# Helix by Helix Against an Hpt Domain: What the Interface Rewards

The target is an Hpt domain-containing protein from Eubacteriales. Hpt domains are small helical proteins that relay phosphoryl groups in bacterial signalling. The binder is a 66-residue minibinder.

Target sequence: MEFKEVIGHINLDENAVLERFSGNRALMERFIRKFPEDKTYMELCAAVDANDAEEILRAAHTLKGVTANLGLQMLYADCSKMVEDLRADRDQAVQENFARISKEYQSVVGWLSRLG

Starting design: MTREEKKEKIIELLEELMREAGVTGDETEEGAFLFFIAYERKQSDDDEELELIIEFLEEKLKEQRQ

Backbone model:
């Protein structure tokens, strides 16, 4: 699958991300292609499994930053909600927030895996 | 350049960019992005990626000096 076709499925704002990369399309595409290799999602998974609220917040906040940098808007919104709820001491929302993050993460990674 | 020389160049460019901007680390959105692109990748085995990062940082530095 071509790069442009794949990112259309994940609602990536290509123009905004390219501007952030100073027009360096080759670098932008490399970083987007490598998103599945970023360790932060797995760190979040481990933190949720451990029920470690401090580590969940750290990993979710880091993943929020990574997704913002790469224009992954839906995953960014899901991470933002997790961070907001944890900062408001709504720890009971963690499982629901993580389910949304996990679903969107798997969708993004699934689409990115189709890059030729 | 060797891969190690490219990594050293990246750090030099990042430090110069931050010095000229008068900001350190990831305290700003721009600083956080530069760290994400450059500092987070300082151990990359991908020579082409390192070359592209150098090009990006050199372009950023040129933009700041206008």
């Amino acid at each position: 699958m071509e790069f442009k076709e794949v990112i259309g499925h994940i609602n990536l704002d290509e123009n905004a991300v390219l501007e952030r990369f100073s027009g360096n399309r080759a670098l932008m595409e490399r970083f987007i292609r490598k998103f599945p290799e970023d360790k932060t999602y797995m760190e979040l998974c481990a933190a949720v499994d451990a029920n470690d609220a401090e580590e969940i917040l750290r990993a979710a906040h880091t993943l929020k930053g990574v997704t913002a940098n790469l224009g992954l808007q839906m995953l960014y919104a899901d991470c933002s909600k997790m961070v907001e709820d944890l900062r408001a001491d709504r720890d009971q929302a963690v499982q629901e927030n993580f389910a949304r993050i996990s679903k969107e993460y798997q969708s993004v990674v699934g689409w990115l895996s189709r890059l030729g | 350049m060797t891969r190690e020389e490219k990594k050293e160049k990246i750090i030099e460019l990042l430090e110069e960019l931050m010095r000229e901007a008068g900001v350190t680390g990831d305290e700003t959105e721009e600083g956080a992005f530069l760290f994400f692109i450059a500092y987070e990748r300082k151990q990359s085995d991908d020579d082409e990626e390192l070359e592209l990062i150098i090009e990006f940082l050199e372009e950023k530095l040129k933009e700041q000096r206008q």

The binder lays its second and third helices, and the loop between them, against the target. From helix 2, Phe33 packs on the target's Arg20, Phe21 and Asn69, while Phe36 covers Phe31, Val66, Asn69 and Leu70. From helix 3, Leu52, Ile53 and Phe56 add more nonpolar surface. Around this greasy center sit charges: the binder's Asp46, Glu48 and Glu49 face the target's Arg30 and Lys34.

Everything here, structures and binding effects alike, was calculated; nothing was measured at the bench. Each mutant is compared with the best design so far, and a substitution is carried forward only if the mutant ranks above it.

## 1. Phe33→Leu

Can a smaller, non-aromatic side chain do the work of Phe33? This helix 2 residue packs on the target's Arg20, Phe21 and Asn69.

Result: the substitution is predicted to diminish binding, so Phe33 stays. The model gives no pose reliable enough to show what Leu33 touches. Losing the aromatic ring beside Phe21 and Arg20 is a likely reason.

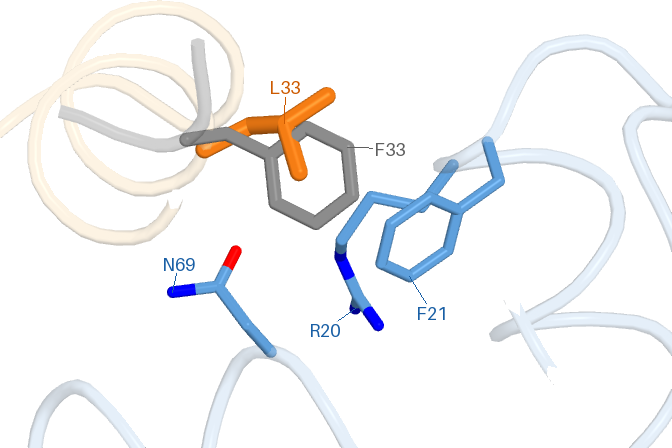
Phe33→Leu beside the target's Arg20, Phe21 and Asn69, with the old side chain in gray, the new one in orange and the target's residues in blue. Here and below, any dashes link polar atoms that lie close in one sampled model; the text goes by what most predictions agree on, which may be fewer bonds.

## 2. Phe36→Ile

What if Phe36, one helical turn along, becomes a branched aliphatic residue? Its ring covers the target's Phe31, Val66, Asn69 and Leu70.

Result: predicted to be severely damaging, and the substitution is dropped. Again the pose is too uncertain to read new contacts from. Isoleucine is still hydrophobic but smaller and not aromatic, so it probably fills this broad nonpolar patch less well.

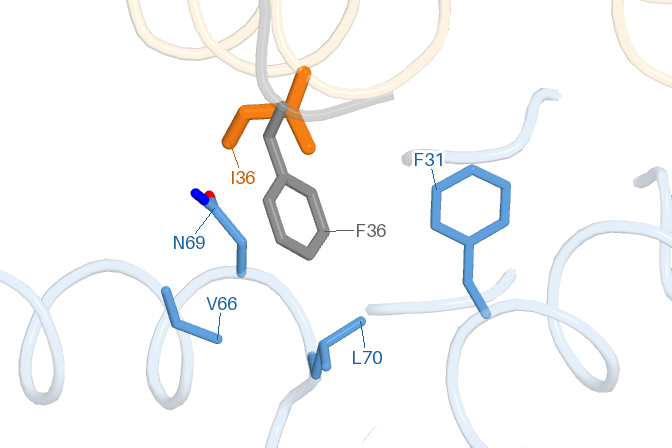
Phe36→Ile near the target's Phe31, Val66, Asn69 and Leu70.

## 3. Arg41→Lys

Does it matter which positive residue sits at position 41? In helix 2, Arg41 packs on the target's Phe31 but lies close to Lys34, a like charge.

Result: the calculation sees no real difference, and Arg41 remains. Lys41 keeps both the packing on Phe31 and the awkward proximity to Lys34. Elsewhere, the binder's Asp46 loses its salt bridge with Lys34. Equal charge and similar contacts plausibly explain the even outcome.

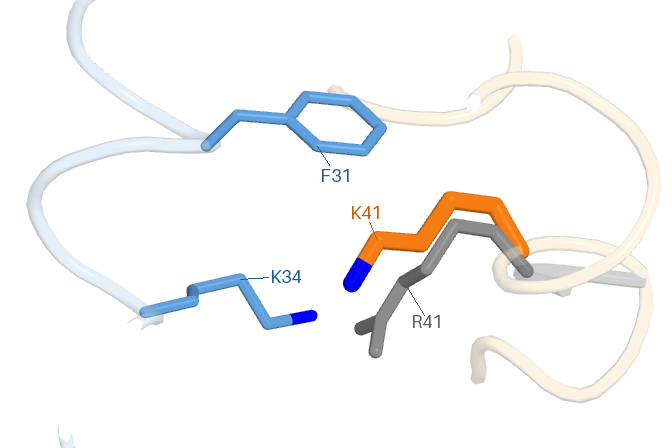
Arg41→Lys close to the target's Phe31 and Lys34.

## 4. Ile53→Leu

Is one aliphatic side chain as good as its isomer in the middle of helix 3? Ile53 packs on the target's Phe31.

Result: the swap is disfavored by the calculation, and isoleucine is retained. Leu53 still packs on Phe31 and even adds the target's Leu27, so the contacts don't explain the loss. A difference in shape, at equal size and polarity, is the most that can be suggested.

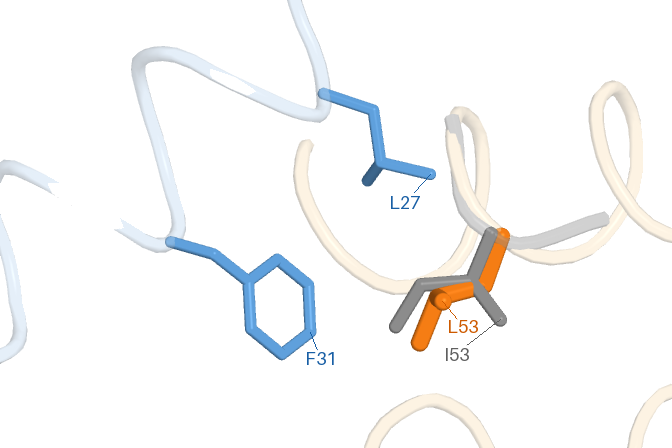
Ile53→Leu with the target's Leu27 and Phe31.

## 5. Glu49→Lys

What happens when the charge at position 49 is reversed? Glu49, on helix 3, packs on the target's Arg30 and forms a salt bridge with Lys34.

Result: binding is predicted to weaken, and Glu49 is kept. No trustworthy pose emerges for Lys49. The likely problem is simple electrostatics: a positive residue now faces two positive target residues.

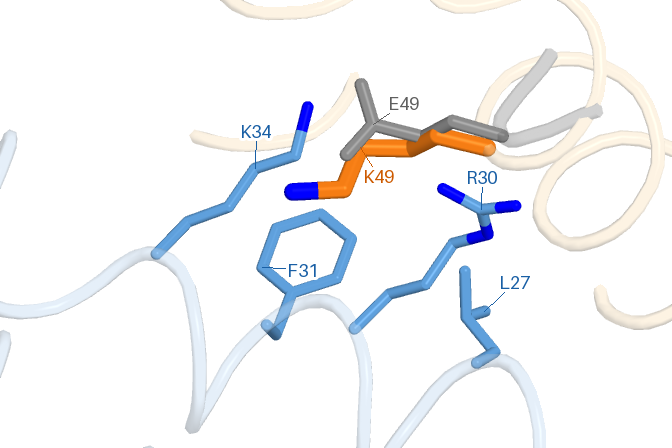
Glu49→Lys, laid onto the earlier design's pose, near the target's Leu27, Arg30, Phe31 and Lys34.

## 6. Asp46→Pro

Can the loop between helices 2 and 3 take a proline at position 46? Asp46 forms salt bridges there with the target's Arg30 and Lys34.

Result: this mutant is predicted to bind far less well, so the aspartate stays. Its contacts cannot be read with confidence. Proline has no charge to offer Arg30 or Lys34, which probably contributes; its rigidity may also disturb the loop, and this mutant cannot separate the two effects.

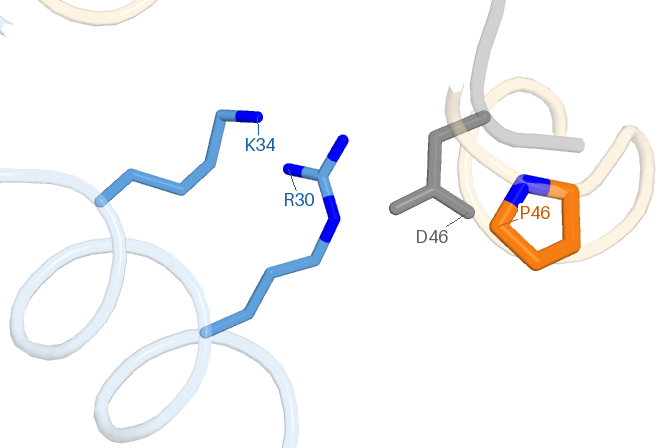
Asp46→Pro in the binder's loop, facing the target's Arg30 and Lys34.

## 7. Arg19→Lys

Does a conservative swap on helix 1 register at all? Arg19 makes no steady contact with the target.

Result: it is predicted to be tolerated, with binding about level, and Arg19 is left in place. Lys19 makes no steady contact either. A like-for-like charge away from the interface would be expected to change little.

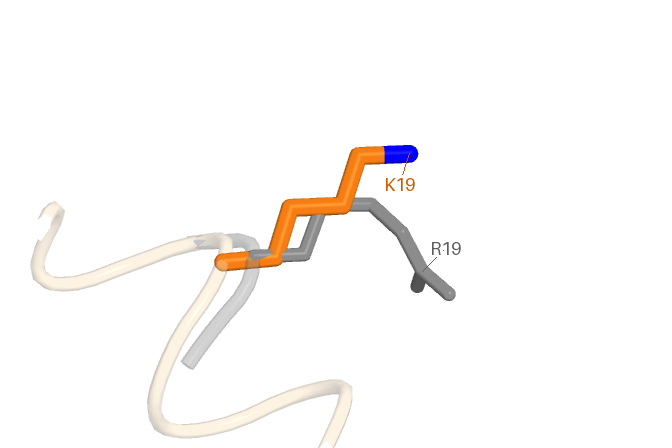
Arg19→Lys on helix 1, with no target residue close enough to be drawn.

## 8. Phe56→Glu

Could position 56 carry a negative charge instead of a ring? Phe56, on helix 3, packs on the target's Phe21, Ser22 and Leu27.

Result: the calculation disfavors it strongly, and Phe56 stays. No dependable pose is available for Glu56. Placing a charged side chain against Phe21 and Leu27 likely sacrifices hydrophobic packing without an obvious polar partner in return.

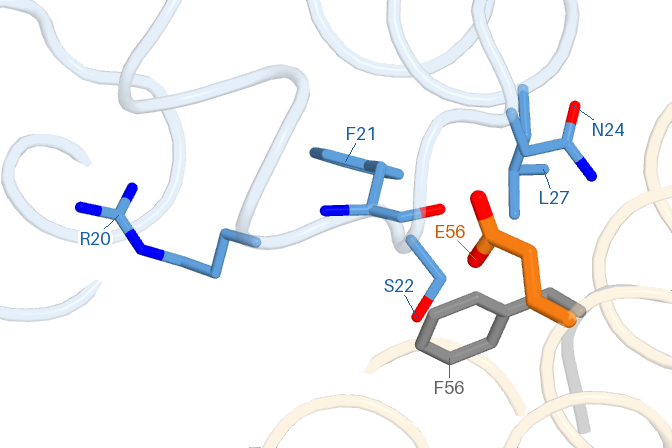
Phe56→Glu, laid onto the earlier design's pose, near the target's Arg20, Phe21, Ser22, Asn24 and Leu27.

## 9. Tyr39→His

Does a residue without a steady target contact have any influence? Tyr39 sits on helix 2, between the contact residues Phe36 and Arg41, and here becomes histidine.

Result: the substitution is predicted to boost binding by a large margin. His39 is carried forward, and the mutant becomes the best design so far. His39 itself shows no steady contact, but its neighbor Glu40 now packs on the target's Phe31 and pairs with Lys34, while the binder's Lys60 hydrogen-bonds to the backbone of Arg20. Against that, Arg41 loses Phe31 and Asp46 loses Lys34. These shifts do not clearly account for so large a gain.

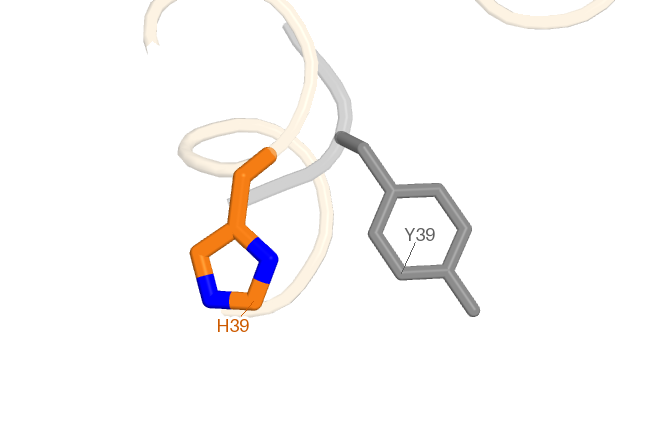
Tyr39→His on helix 2, with no target residue close enough to be drawn.

## 10. Leu52→Ala

How much does the bulk of Leu52 matter? In the His39 design, this helix 3 residue packs on the target's Ala26, Leu27 and Arg30.

Result: about even, so Leu52 is kept. Ala52 only grazes Leu27, yet other contacts rearrange: the binder's Phe36 reaches Phe21, and His39 packs on Val66 and hydrogen-bonds to Asp38. Ile37 loses Phe21 and Phe31, and Glu48 loses Arg30. The new contacts may offset the lost ones.

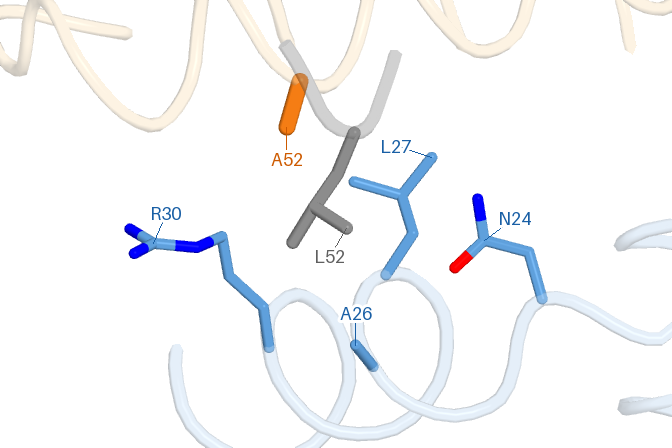
Leu52→Ala near the target's Asn24, Ala26, Leu27 and Arg30.

## 11. Phe33→Met

Would a long, flexible, non-aromatic side chain suit position 33? Phe33 still packs on the target's Arg20, Phe21 and Asn69.

Result: methionine is predicted to diminish binding, and phenylalanine remains. Met33 holds on to Arg20 and Phe21 but loses Asn69. His39 gains Asp38 and Val66 in this model, without rescuing the ranking. As leucine also ranked worse here, an aromatic ring seems to be preferred.

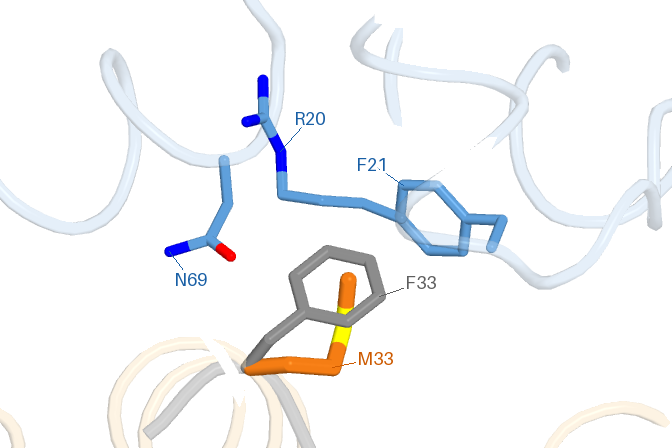
Phe33→Met near the target's Arg20, Phe21 and Asn69.

## 12. Phe56→Leu

If position 56 stays hydrophobic but gives up its ring, is that enough? Phe56 packs on the target's Phe21, Ser22 and Leu27.

Result: the calculation disfavors leucine, though less severely than it did glutamate, and Phe56 stays. Leu56 keeps Phe21 and Leu27 but loses Ser22. The binder's Asp26 gains a hydrogen bond to His61, while Ile37 drops its contacts with Phe21 and Phe31. Leucine's smaller, non-aromatic surface probably covers the site less fully.

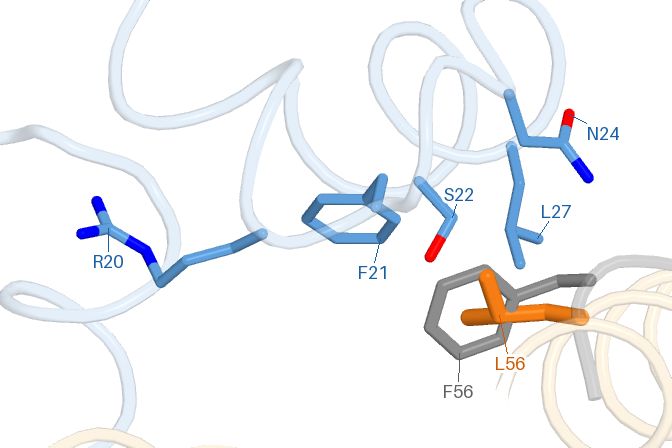
Phe56→Leu with the target's Arg20, Phe21, Ser22, Asn24 and Leu27.

## 13. Ile37→Val

Can Ile37 be trimmed slightly? This helix 2 residue packs on the target's Phe21 and Phe31.

Result: predicted to be damaging, so isoleucine stays. Val37 touches the same two phenylalanines, but with less surface to offer them. Nearby, Glu40 loses both Phe31 and its salt bridge with Lys34, while Arg41 returns to Phe31 and sits close to like-charged Lys34. The smaller side chain and this less favorable charge arrangement may both contribute.

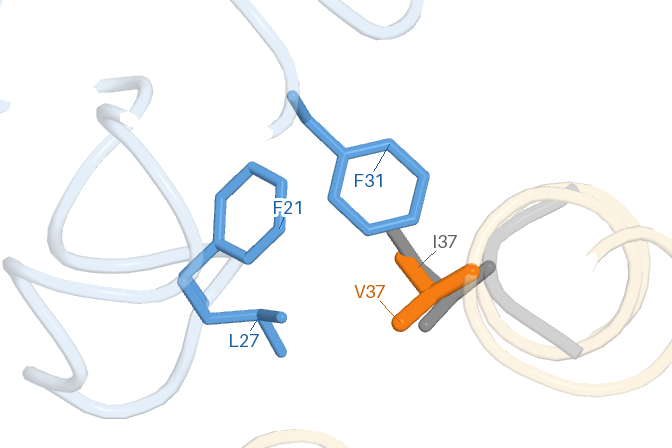
Ile37→Val beside the target's Phe21, Leu27 and Phe31.

## 14. Ala32→Thr

Is there room for a larger, more polar residue at the start of helix 2? Ala32 has no steady contact with the target.

Result: threonine is predicted to weaken binding, and Ala32 is retained. Thr32 merely brushes the target's Asn69. His39 gains Asp38 and Thr62, but Ile37 loses both Phe21 and Phe31. The added bulk may disturb the neighboring packing, though the contacts alone don't settle it.

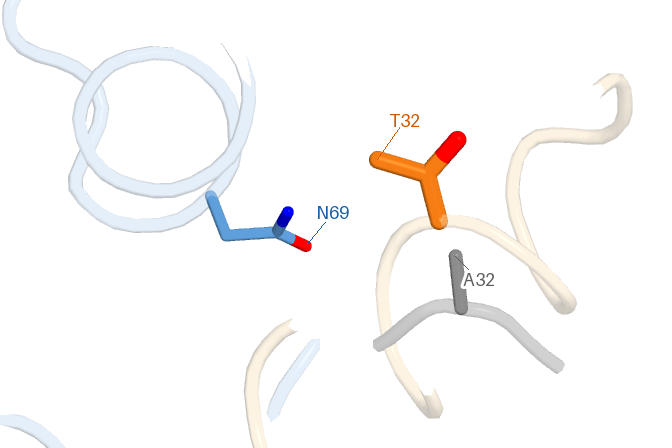
Ala32→Thr near the target's Asn69.

## 15. Lys60→Met

Are the hydrogen bonds from Lys60 important? On helix 3, it bonds to the target's Ser22 and to the backbone of Arg20.

Result: predicted binding is essentially unchanged, and Lys60 stays. Met60 has no steady target contact, so both hydrogen bonds are gone. Phe36 gains Phe21 and His39 gains Asp38 and Val66, while Phe33 and Ile37 lose contacts. The polar bonds at this position seem to be worth little overall.

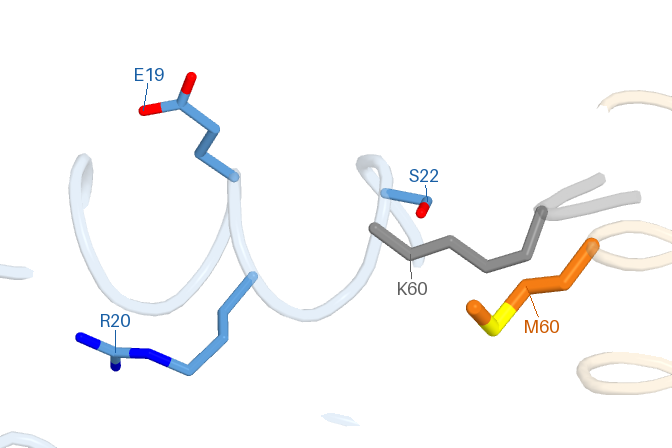
Lys60→Met near the target's Glu19, Arg20 and Ser22.

## 16. Phe36→Leu

Does leucine fit where isoleucine was tried before? Phe36 packs on the target's Phe31, Val66, Asn69 and Leu70.

Result: the mutant is predicted to bind much more weakly, and Phe36 remains. Leu36 retains Phe31, Val66 and Asn69 but loses Leu70. A hydrogen bond from Ala32's backbone to Asn69 and new His39 contacts with Asp38 do not compensate. With both aliphatic replacements faring badly, the larger aromatic side chain looks important.

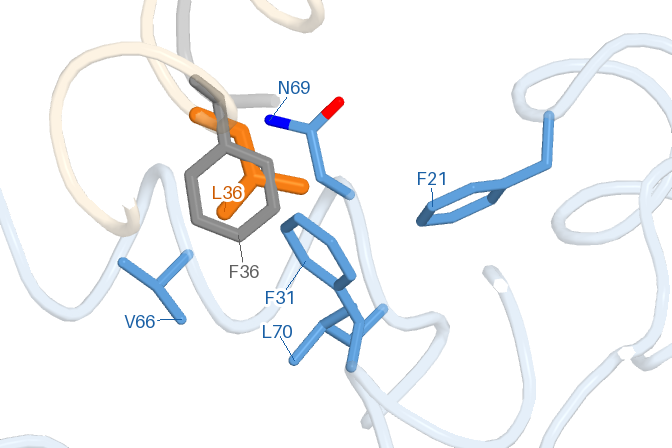
Phe36→Leu with the target's Phe21, Phe31, Val66, Asn69 and Leu70.

## 17. Glu40→Met

Which counts for more at position 40, charge or hydrophobic character? Glu40, on helix 2, packs on the target's Phe31 and forms a salt bridge with Lys34.

Result: methionine is predicted to be advantageous, a plain gain. Met40 joins His39, and this mutant becomes the best design so far. Met40 gives up the salt bridge but still packs on Phe31. Phe36 gains Phe21, and His39 now packs on and hydrogen-bonds to Asp38. A nonpolar side chain probably suits the aromatic Phe31 better than a charged one.

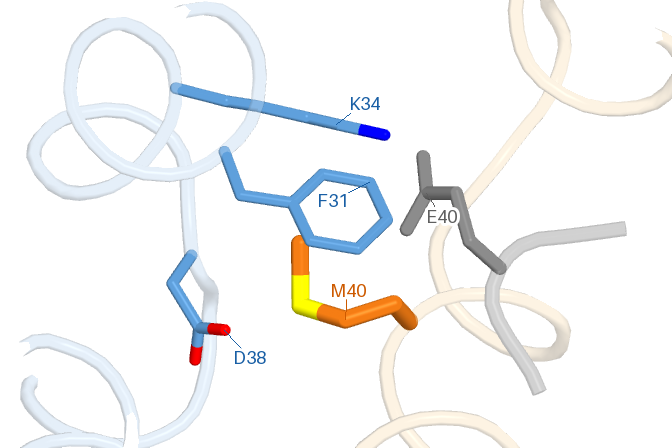
Glu40→Met near the target's Phe31, Lys34 and Asp38.

## 18. Glu48→Tyr

Would an aromatic residue make more of position 48? At the start of helix 3, Glu48 only skims the target's Arg30 in the Met40 design.

Result: the calculation calls it a tie, and Glu48 is kept. Tyr48 makes the same marginal contact with Arg30, while Leu52 loses its packing on that residue. With so little contact before or after, a small effect is unsurprising.

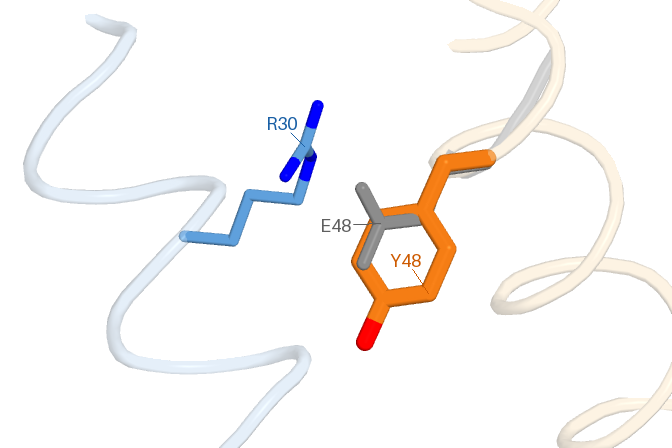
Glu48→Tyr close to the target's Arg30.

## The best design overall

The best design overall carries two substitutions, Tyr39→His and Glu40→Met, and is predicted to bind far better than the starting design.

Final design: MTREEKKEKIIELLEELMREAGVTGDETEEGAFLFFIAHMRKQSDDDEELELIIEFLEEKLKEQRQ

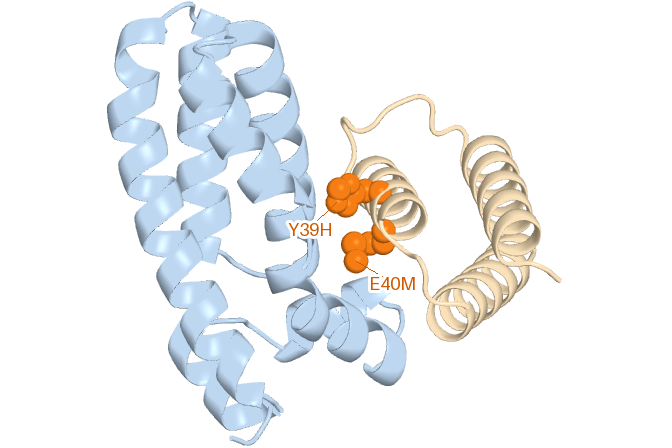
The whole final complex, with the target in pale blue, the binder in pale orange and the side chains that differ from the start as orange spheres.

## What this target wants from a binder

The predictions favor an aromatic core. Phe33, Phe36 and Phe56 cover a surface that includes the target's Phe21, Phe31, Val66 and Leu70, and every replacement tried at these positions ranks worse. Position 36 looks least forgiving: both aliphatic substitutes fall far behind. At position 56, a negative charge fares worse than leucine.

Ile37 and Ile53 support that core, and even close aliphatic relatives are disfavored there. Position 40 favors nonpolar methionine over glutamate against Phe31, despite the lost salt bridge. Leu52 seems less critical, since alanine ranks about level.

Around the core, acidic residues suit the target's Arg30 and Lys34. Glu49 should not become positive, and Asp46 should not become proline, though whether charge or loop shape matters more at Asp46 remains open. Not every polar contact pays: losing the hydrogen bonds of Lys60 costs little by this calculation.

Histidine at position 39 brings the largest predicted gain. In the final model it hydrogen-bonds to Asp38 and packs on Asp38, Thr62 and Val66, but those contacts were absent when it first appeared, so the cause is uncertain. Finally, the predictions favor leaving Ala32 small, and they suggest little to gain from the swaps tried at Arg19, Arg41 and Glu48.